The target is the fucosyltransferase C-terminal domain-containing protein from Tannerella forsythia.

Target sequence: MMVSSPFNKSHRLEYIQELMKYIKIDSYGKVFNNKRLENDTGQTSKLELYRNYKFVIAFENSIETDYVTEKFFDPLSVCSVPIYYGAPNIKEFMPGENCFIDVRDFNNPYELSLYINDCCNDDSLYQTFFYWKDKPLCHSFIQKAVLQYENPFIRLCKFLSSR

Starting minibinder sequence: SLENARRVARLFARMDRVSDKIVAIAKRGSPDDLPEFKALLAEYKETVTELYYRAADFEQAMEVWYKMLKLFKEINEALDELEAQ

Computed backbone of the complex, before any changes:
Amino acid sequence: MMVSSPFNKSHRLEYIQELMKYIKIDSYGKVFNNKRLENDTGQTSKLELYRNYKFVIAFENSIETDYVTEKFFDPLSVCSVPIYYGAPNIKEFMPGENCFIDVRDFNNPYELSLYINDCCNDDSLYQTFFYWKDKPLCHSFIQKAVLQYENPFIRLCKFLSSR
Amino acid sequence: SLENARRVARLFARMDRVSDKIVAIAKRGSPDDLPEFKALLAEYKETVTELYYRAADFEQAMEVWYKMLKLFKEINEALDELEAQ
């Protein structure tokens, strides 16, 4: 499952196009779309939709250190598993161990598709992605969340100091 | 626990109050507000840090995250407006 815009600095669309050859992907956004939300209420309807999928495509539109968006966190909040492509340091943002699939761990879309299919066909393997929910949140996630987007505070401080 | 839930509710209320004051400072754009902003920023970081450590589950941690993103959007919008003048 995915919802995406045409913005493609990460070249994610080429990867998704190849991945679609090996697994069925329901797409609700503007790109490769084959489904449409009947009652689109933005964030709330997106989260309800994610609840119906084992895996959600969470590919960032740019590849930058610390550039981690709601695409990663939203599936985690509704007990779905993000398939992530984005920030090289994504593991620093994990709320717990084994909560997601990192595209970078696979040599190509075909090998990723084999692993996804294994998880879909083996419920015990799929359930391992949720063991973290009974454990304390990772310290690195807390630190990153606290420091996330300090840039607006720095911008405001500079603005007030220069006037 | 009930005690933790009550503390978390008070922390969210404090987060909202501090956020509103920071947005007001951003909209005014006055250098006279710099000392107040620094104090509010320190209070905000303490509040958010405690909220993350007290969060009962990931959903509550994400509530903190989304409130932070809202504040950041409002700061940037206020400053964009001032810089366009």

All structures and binding changes here are computational predictions, not measurements.

Predicted binding to the target, given L82F, stays about level. Leu82, on the binder's third helix, rests against target Phe159, and phenylalanine does the same while binder Glu83 loses its contact with that ring. The larger side chain appears to bring no net gain, so the starting design remains the parent sequence, the best so far and the basis for the next candidate.

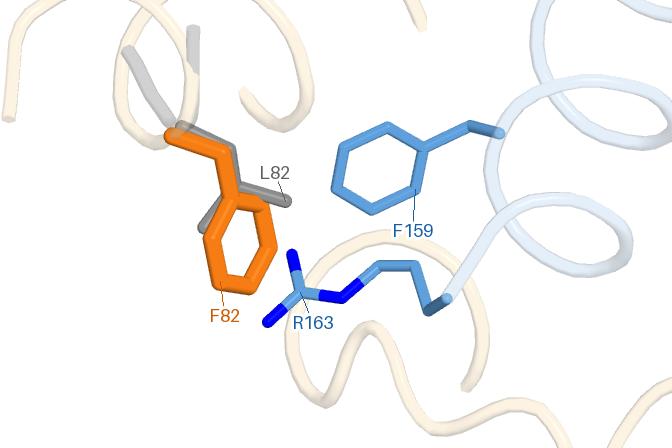
L82F beside target Phe159 and Arg163, with the old side chain gray, the new one orange and target residues blue. In every panel, a dashed line is a polar contact in that particular model; the text counts only contacts that most of the models share.

I22F has essentially no effect on predicted binding. Ile22, on the binder's first helix, only grazes target Phe153 and Leu156. Phenylalanine reaches Phe153 more fully, but binder Leu34 loses contact with target Ser161, and the two changes may cancel.

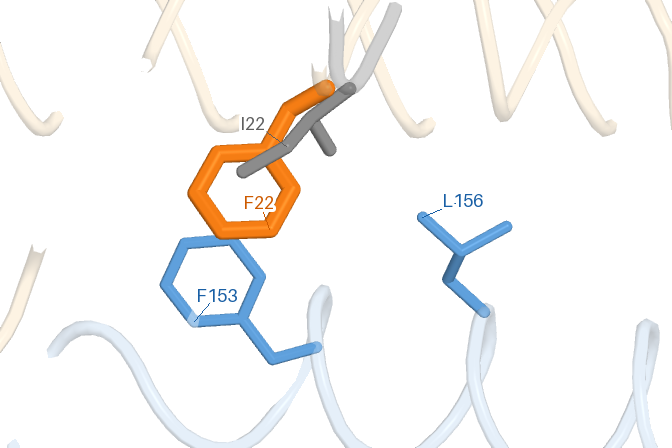
I22F with target Phe153 and Leu156.

Consider F58Y. Relative to the parent sequence, computed affinity is neither appreciably raised nor lowered. Phe58, on the binder's third helix, sits among target Phe73, Leu76, Ser77, Pro95, Trp132 and Phe141. Tyrosine trades packing against Phe73 for a hydrogen bond to its backbone and keeps the other contacts, so this largely hydrophobic pocket seems to accept either ring.

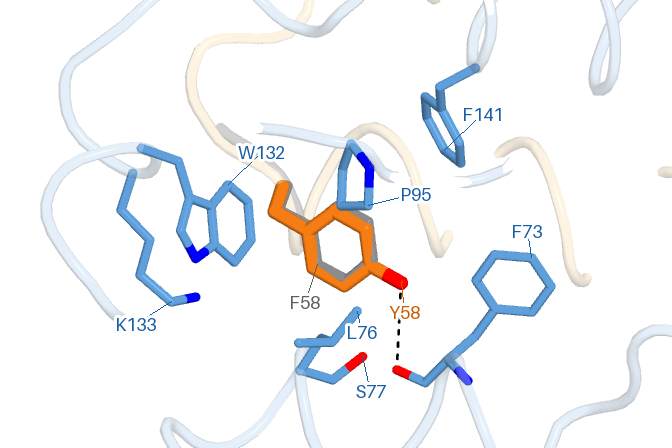
F58Y with target Phe73, Leu76, Ser77, Pro95, Trp132, Lys133 and Phe141.

Modelled binding with L41A improves. This position on the binder's second helix touches target Phe153 as either leucine or alanine. Elsewhere, binder Leu34 and Met68 gain contacts with target Cys157 and Tyr149, respectively, while binder Phe72 and Asn76 lose theirs with target Phe153 and Pro152. The smaller side chain may let the helices settle more comfortably around Phe153. This candidate becomes the parent sequence.

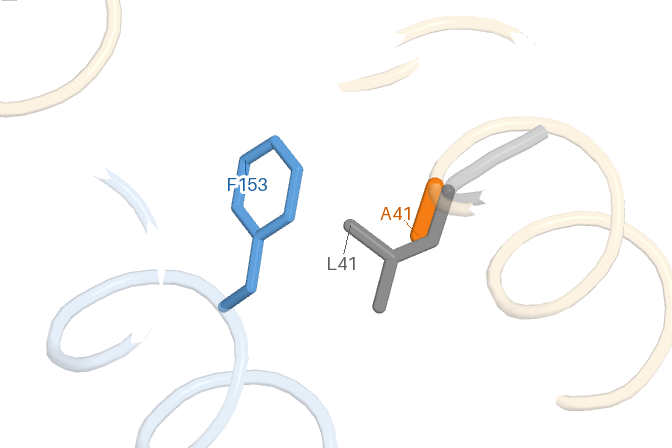
L41A with target Phe153.

Relative to the parent sequence, Y52W is predicted to disfavor complex formation. Tyr52, on the binder's second helix, lies across target Ile142, Ala145 and Val146. Tryptophan keeps Ile142 and reaches target Phe141 but gives up the other two, and binder Tyr53 also loses Ile142. The bulkier ring probably fits this nonpolar patch less well.

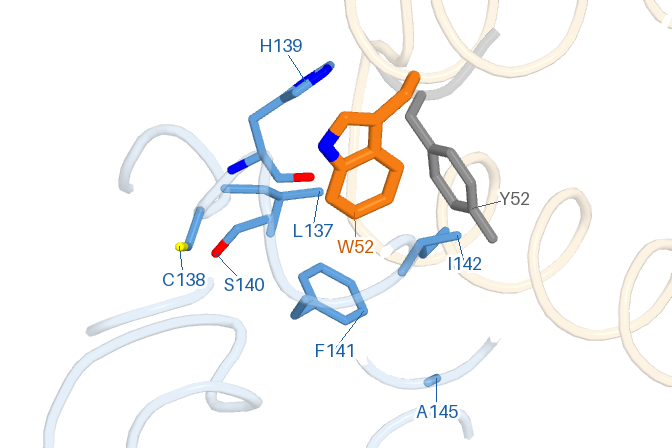
Y52W with target Leu137, Cys138, His139, Ser140, Phe141, Ile142 and Ala145.

Setting L69Q against the parent sequence, the advantage in predicted binding goes to the candidate. Leu69, on the binder's third helix, touches target Tyr149 in the starting design but has no consistent partner in the current parent. Glutamine forms a hydrogen bond to target Gln148, suggesting that an amide suits this polar neighbor better than a hydrocarbon does. The parent sequence now carries L41A+L69Q.

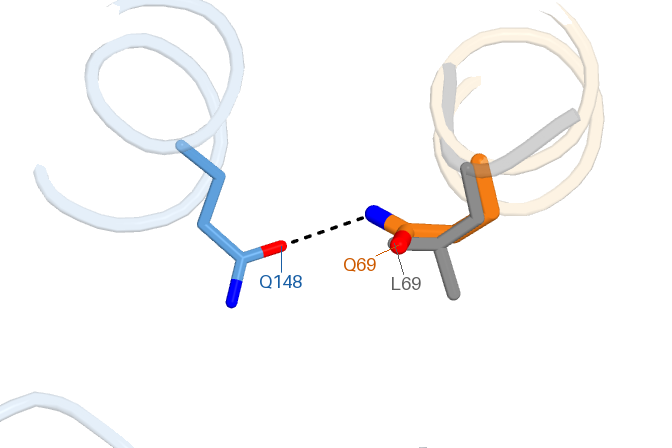
L69Q with target Gln148.

Computed binding, given D57L, drops. Asp57 lies in a binder loop and, like the leucine replacing it, only brushes target Leu137. The losses occur at binder Tyr53, which gives up its hydrogen bond to target His139 and its packing against His139 and Ile142. Aspartate often stabilizes the start of a helix, so it may help hold this region in shape.

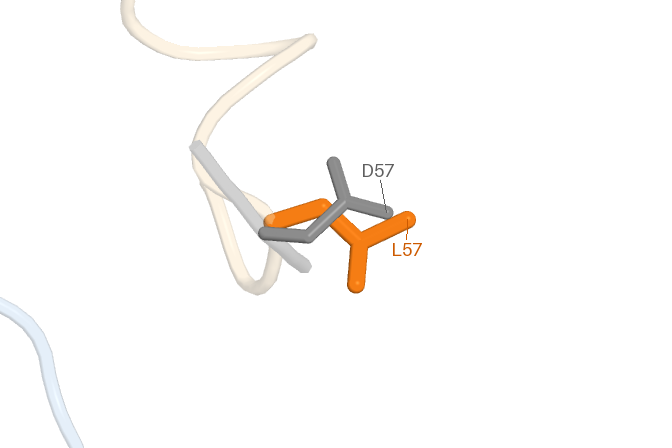
D57L, with no target residue near enough to be drawn.

L79G has little effect on modelled binding. Leu79, on the binder's third helix, contacts target Arg155, Leu156 and Phe159, whereas glycine scarcely reaches Arg155. Removing that packing and putting a flexible residue in a helix would ordinarily be costly, and the contacts do not explain the tolerance. The parent sequence keeps leucine.

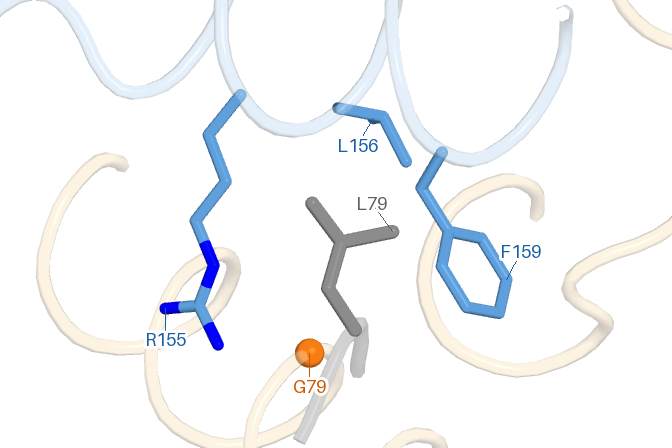
L79G with target Arg155, Leu156 and Phe159.

Consider L79M at the same position. Predicted affinity is about that of the parent sequence. Methionine, also hydrophobic, preserves the contacts with target Arg155, Leu156 and Phe159. Binder Leu34 loses target Cys157 and binder Gln69 loses its hydrogen bond to target Gln148, which suggests that neither recently gained contact is indispensable.

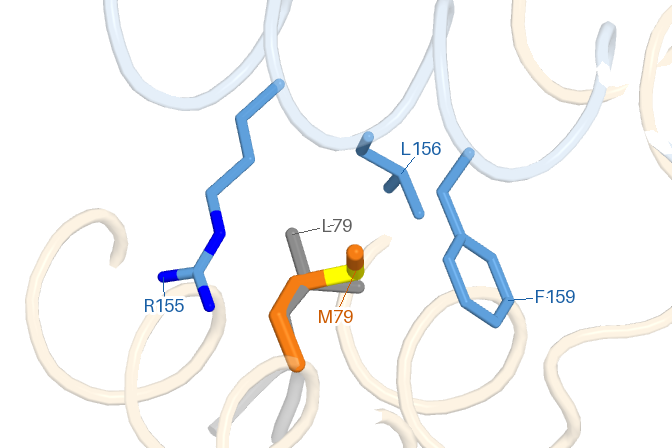
L79M with target Arg155, Leu156 and Phe159.

Predicted binding with Y52Q worsens sharply. Of the tyrosine's target partners, glutamine retains Ile142 but loses Ala145 and Val146. Binder Tyr53 also parts from target His139 and Ile142. New contacts from binder Met62 to target Phe141 and from binder Tyr66 to target Ser77 do not compensate. Since tryptophan also loses Ala145 and Val146, this patch seems to need tyrosine's shape as well as its nonpolar face.

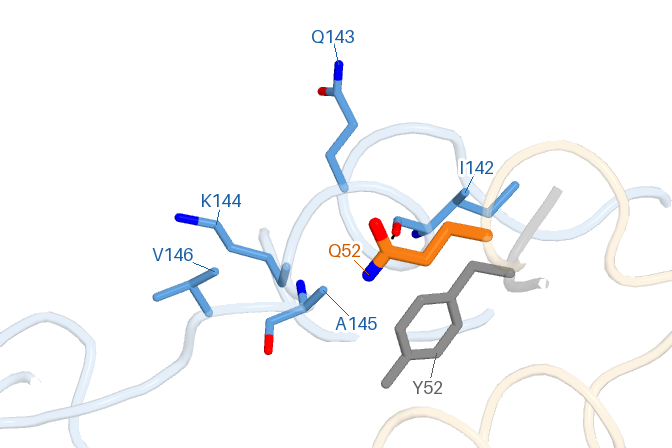
Y52Q with target Ile142, Gln143, Lys144, Ala145 and Val146.

Relative to the parent sequence, D57F seems in the model to disfavor complex formation. Phenylalanine in this loop makes only glancing contact with target Leu137, as aspartate does. Binder Tyr53 again loses its hydrogen bond and packing with target His139, and binder Gln69 loses its bond to target Gln148. Both hydrophobic replacements thus disturb Tyr53, supporting an indirect, structural role for the aspartate.

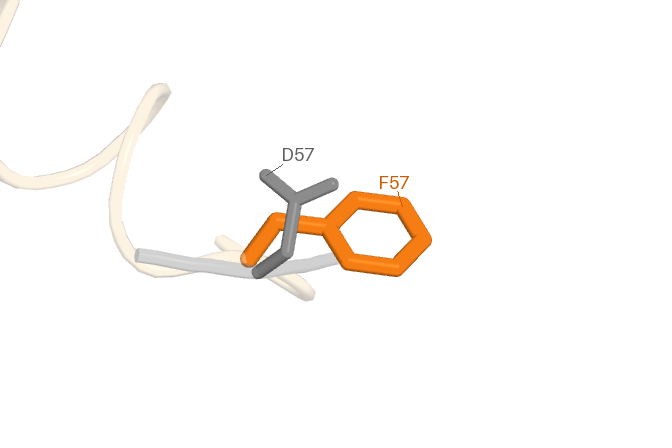
D57F, with no target residue close enough to appear.

F37N against the parent sequence is roughly a tie in computed binding. Phe37, on the binder's second helix, covers target Phe153, Leu156, Cys157 and Leu160. The smaller, polar asparagine keeps only the leucines, and binder Tyr53 stops packing against target His139, though their hydrogen bond survives. Why these losses cost so little is unclear, and the substitution is not kept.

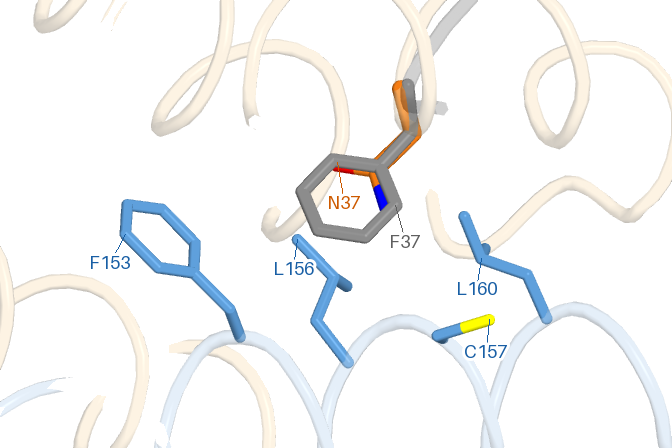
F37N with target Phe153, Leu156, Cys157 and Leu160.

Predicted binding, given F72K, rises greatly. Phe72, on the binder's third helix, lies against target Gln148, Tyr149 and Pro152. Lysine still packs against Gln148 and Pro152 and adds a hydrogen bond to the Gln148 backbone, while binder Gln69 loses its own bond to that residue. Binder Tyr44, Phe58 and Met68 gain contacts with target Tyr149, Phe73 and Val146, respectively. Lysine plausibly suits the site because its slender carbon chain provides packing while its amine reaches a backbone carbonyl, and removing the ring may let neighboring surfaces close up. The parent sequence becomes L41A+L69Q+F72K.

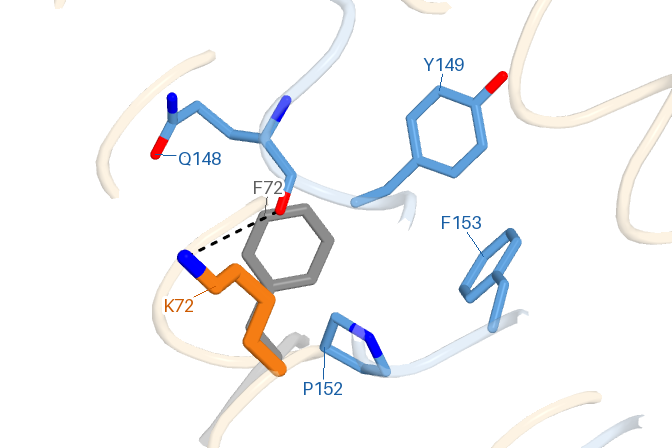
F72K with target Gln148, Tyr149, Pro152 and Phe153.

E83M has no clear effect on predicted binding. Glu83, near the end of the binder's third helix, forms a salt bridge with target Arg155 and touches target Phe159. Methionine keeps only the latter contact. The salt bridge may be expendable because binder Asp80 also pairs with Arg155.

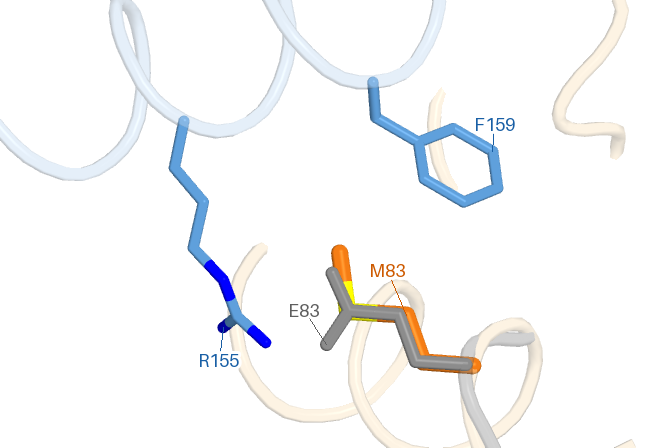
E83M with target Arg155 and Phe159.

Consider P31I. Modelled affinity stays close to that of the parent sequence. Pro31, at the start of the binder's second helix, touches target Arg163. Isoleucine keeps that contact and adds target Leu160, which binder Ile25 now reaches too. Extra hydrophobic contact at this end of the interface apparently adds little, and proline stays.

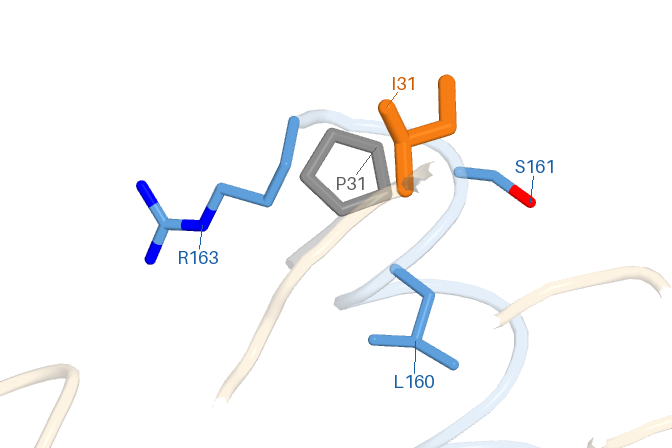
P31I with target Leu160, Ser161 and Arg163.

Computed binding with I22F, now made on the L41A+L69Q+F72K parent sequence, worsens. Here binder Ile22 already rests against target Phe153, so phenylalanine gains no new partner. Binder Ile25 picks up target Leu156 and Leu160, and binder Ile75 picks up Leu156, but binder Leu34 again loses target Ser161. The contacts alone do not explain the decline, although the ring may crowd a site that is now filled. A substitution that is neutral in one background can be harmful in another.

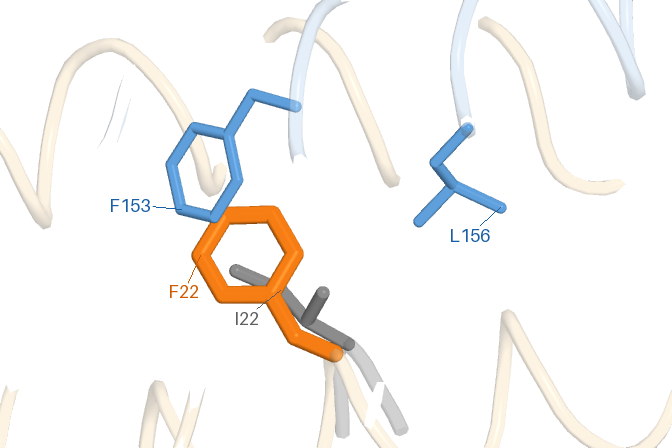
I22F on the later parent sequence, with target Phe153 and Leu156.

Relative to the parent sequence, R6K is predicted to leave complex formation largely unaffected. Neither arginine nor lysine at this position on the binder's first helix makes lasting contact with the target, and the positive charge is conserved. The parent sequence is retained.

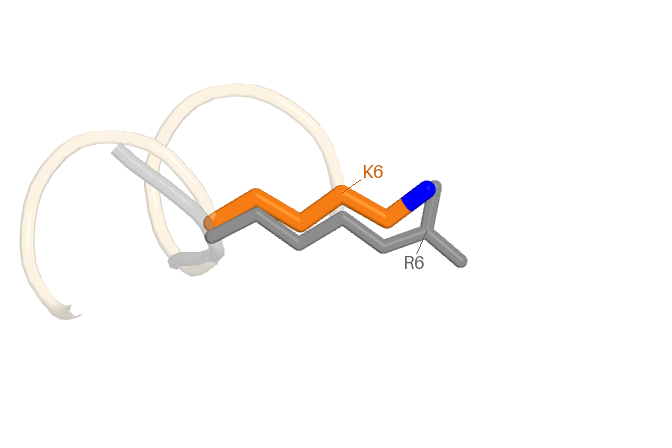
R6K, with no target residue near enough to be shown.

The best design overall is L41A+L69Q+F72K. It is predicted to bind far better than the starting design, and its interface is modelled with confidence.

Final sequence: SLENARRVARLFARMDRVSDKIVAIAKRGSPDDLPEFKALAAEYKETVTELYYRAADFEQAMEVWYKMQKLKKEINEALDELEAQ

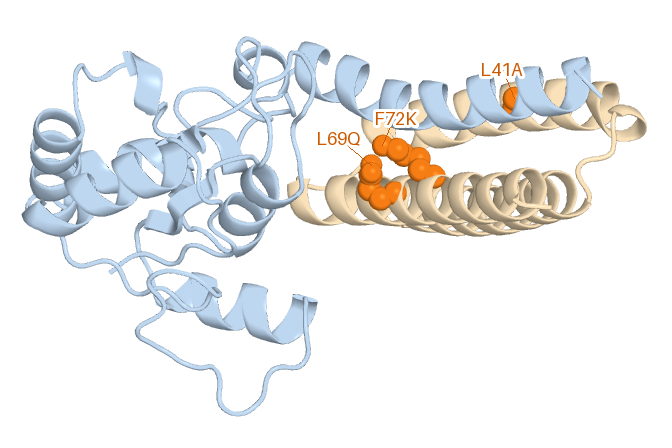
The final complex, with the target pale blue, the binder pale orange and the side chains of L41A+L69Q+F72K as orange spheres.

Against this target, the predictions favor a helical binder that covers the hydrophobic patches and offers polar groups near target Gln148. On the binder, they prefer lysine at 72 to reach the target backbone, glutamine over leucine at 69 (compared only before Lys72 is present), and a small alanine at 41 against target Phe153. They also favor binder Tyr52 across target Ile142, Ala145 and Val146, with binder Tyr53 hydrogen-bonded to target His139 and binder Asp57 in the nearby loop. Either phenylalanine or tyrosine at binder position 58 fills the pocket lined by target Trp132 and Phe141.

Binder positions 31, 37, 79, 82 and 83 touch the target but tolerate the single substitutions tried. The predictions argue against tryptophan and especially glutamine at 52, large hydrophobic residues at 57, and phenylalanine at 22 once isoleucine already reaches target Phe153.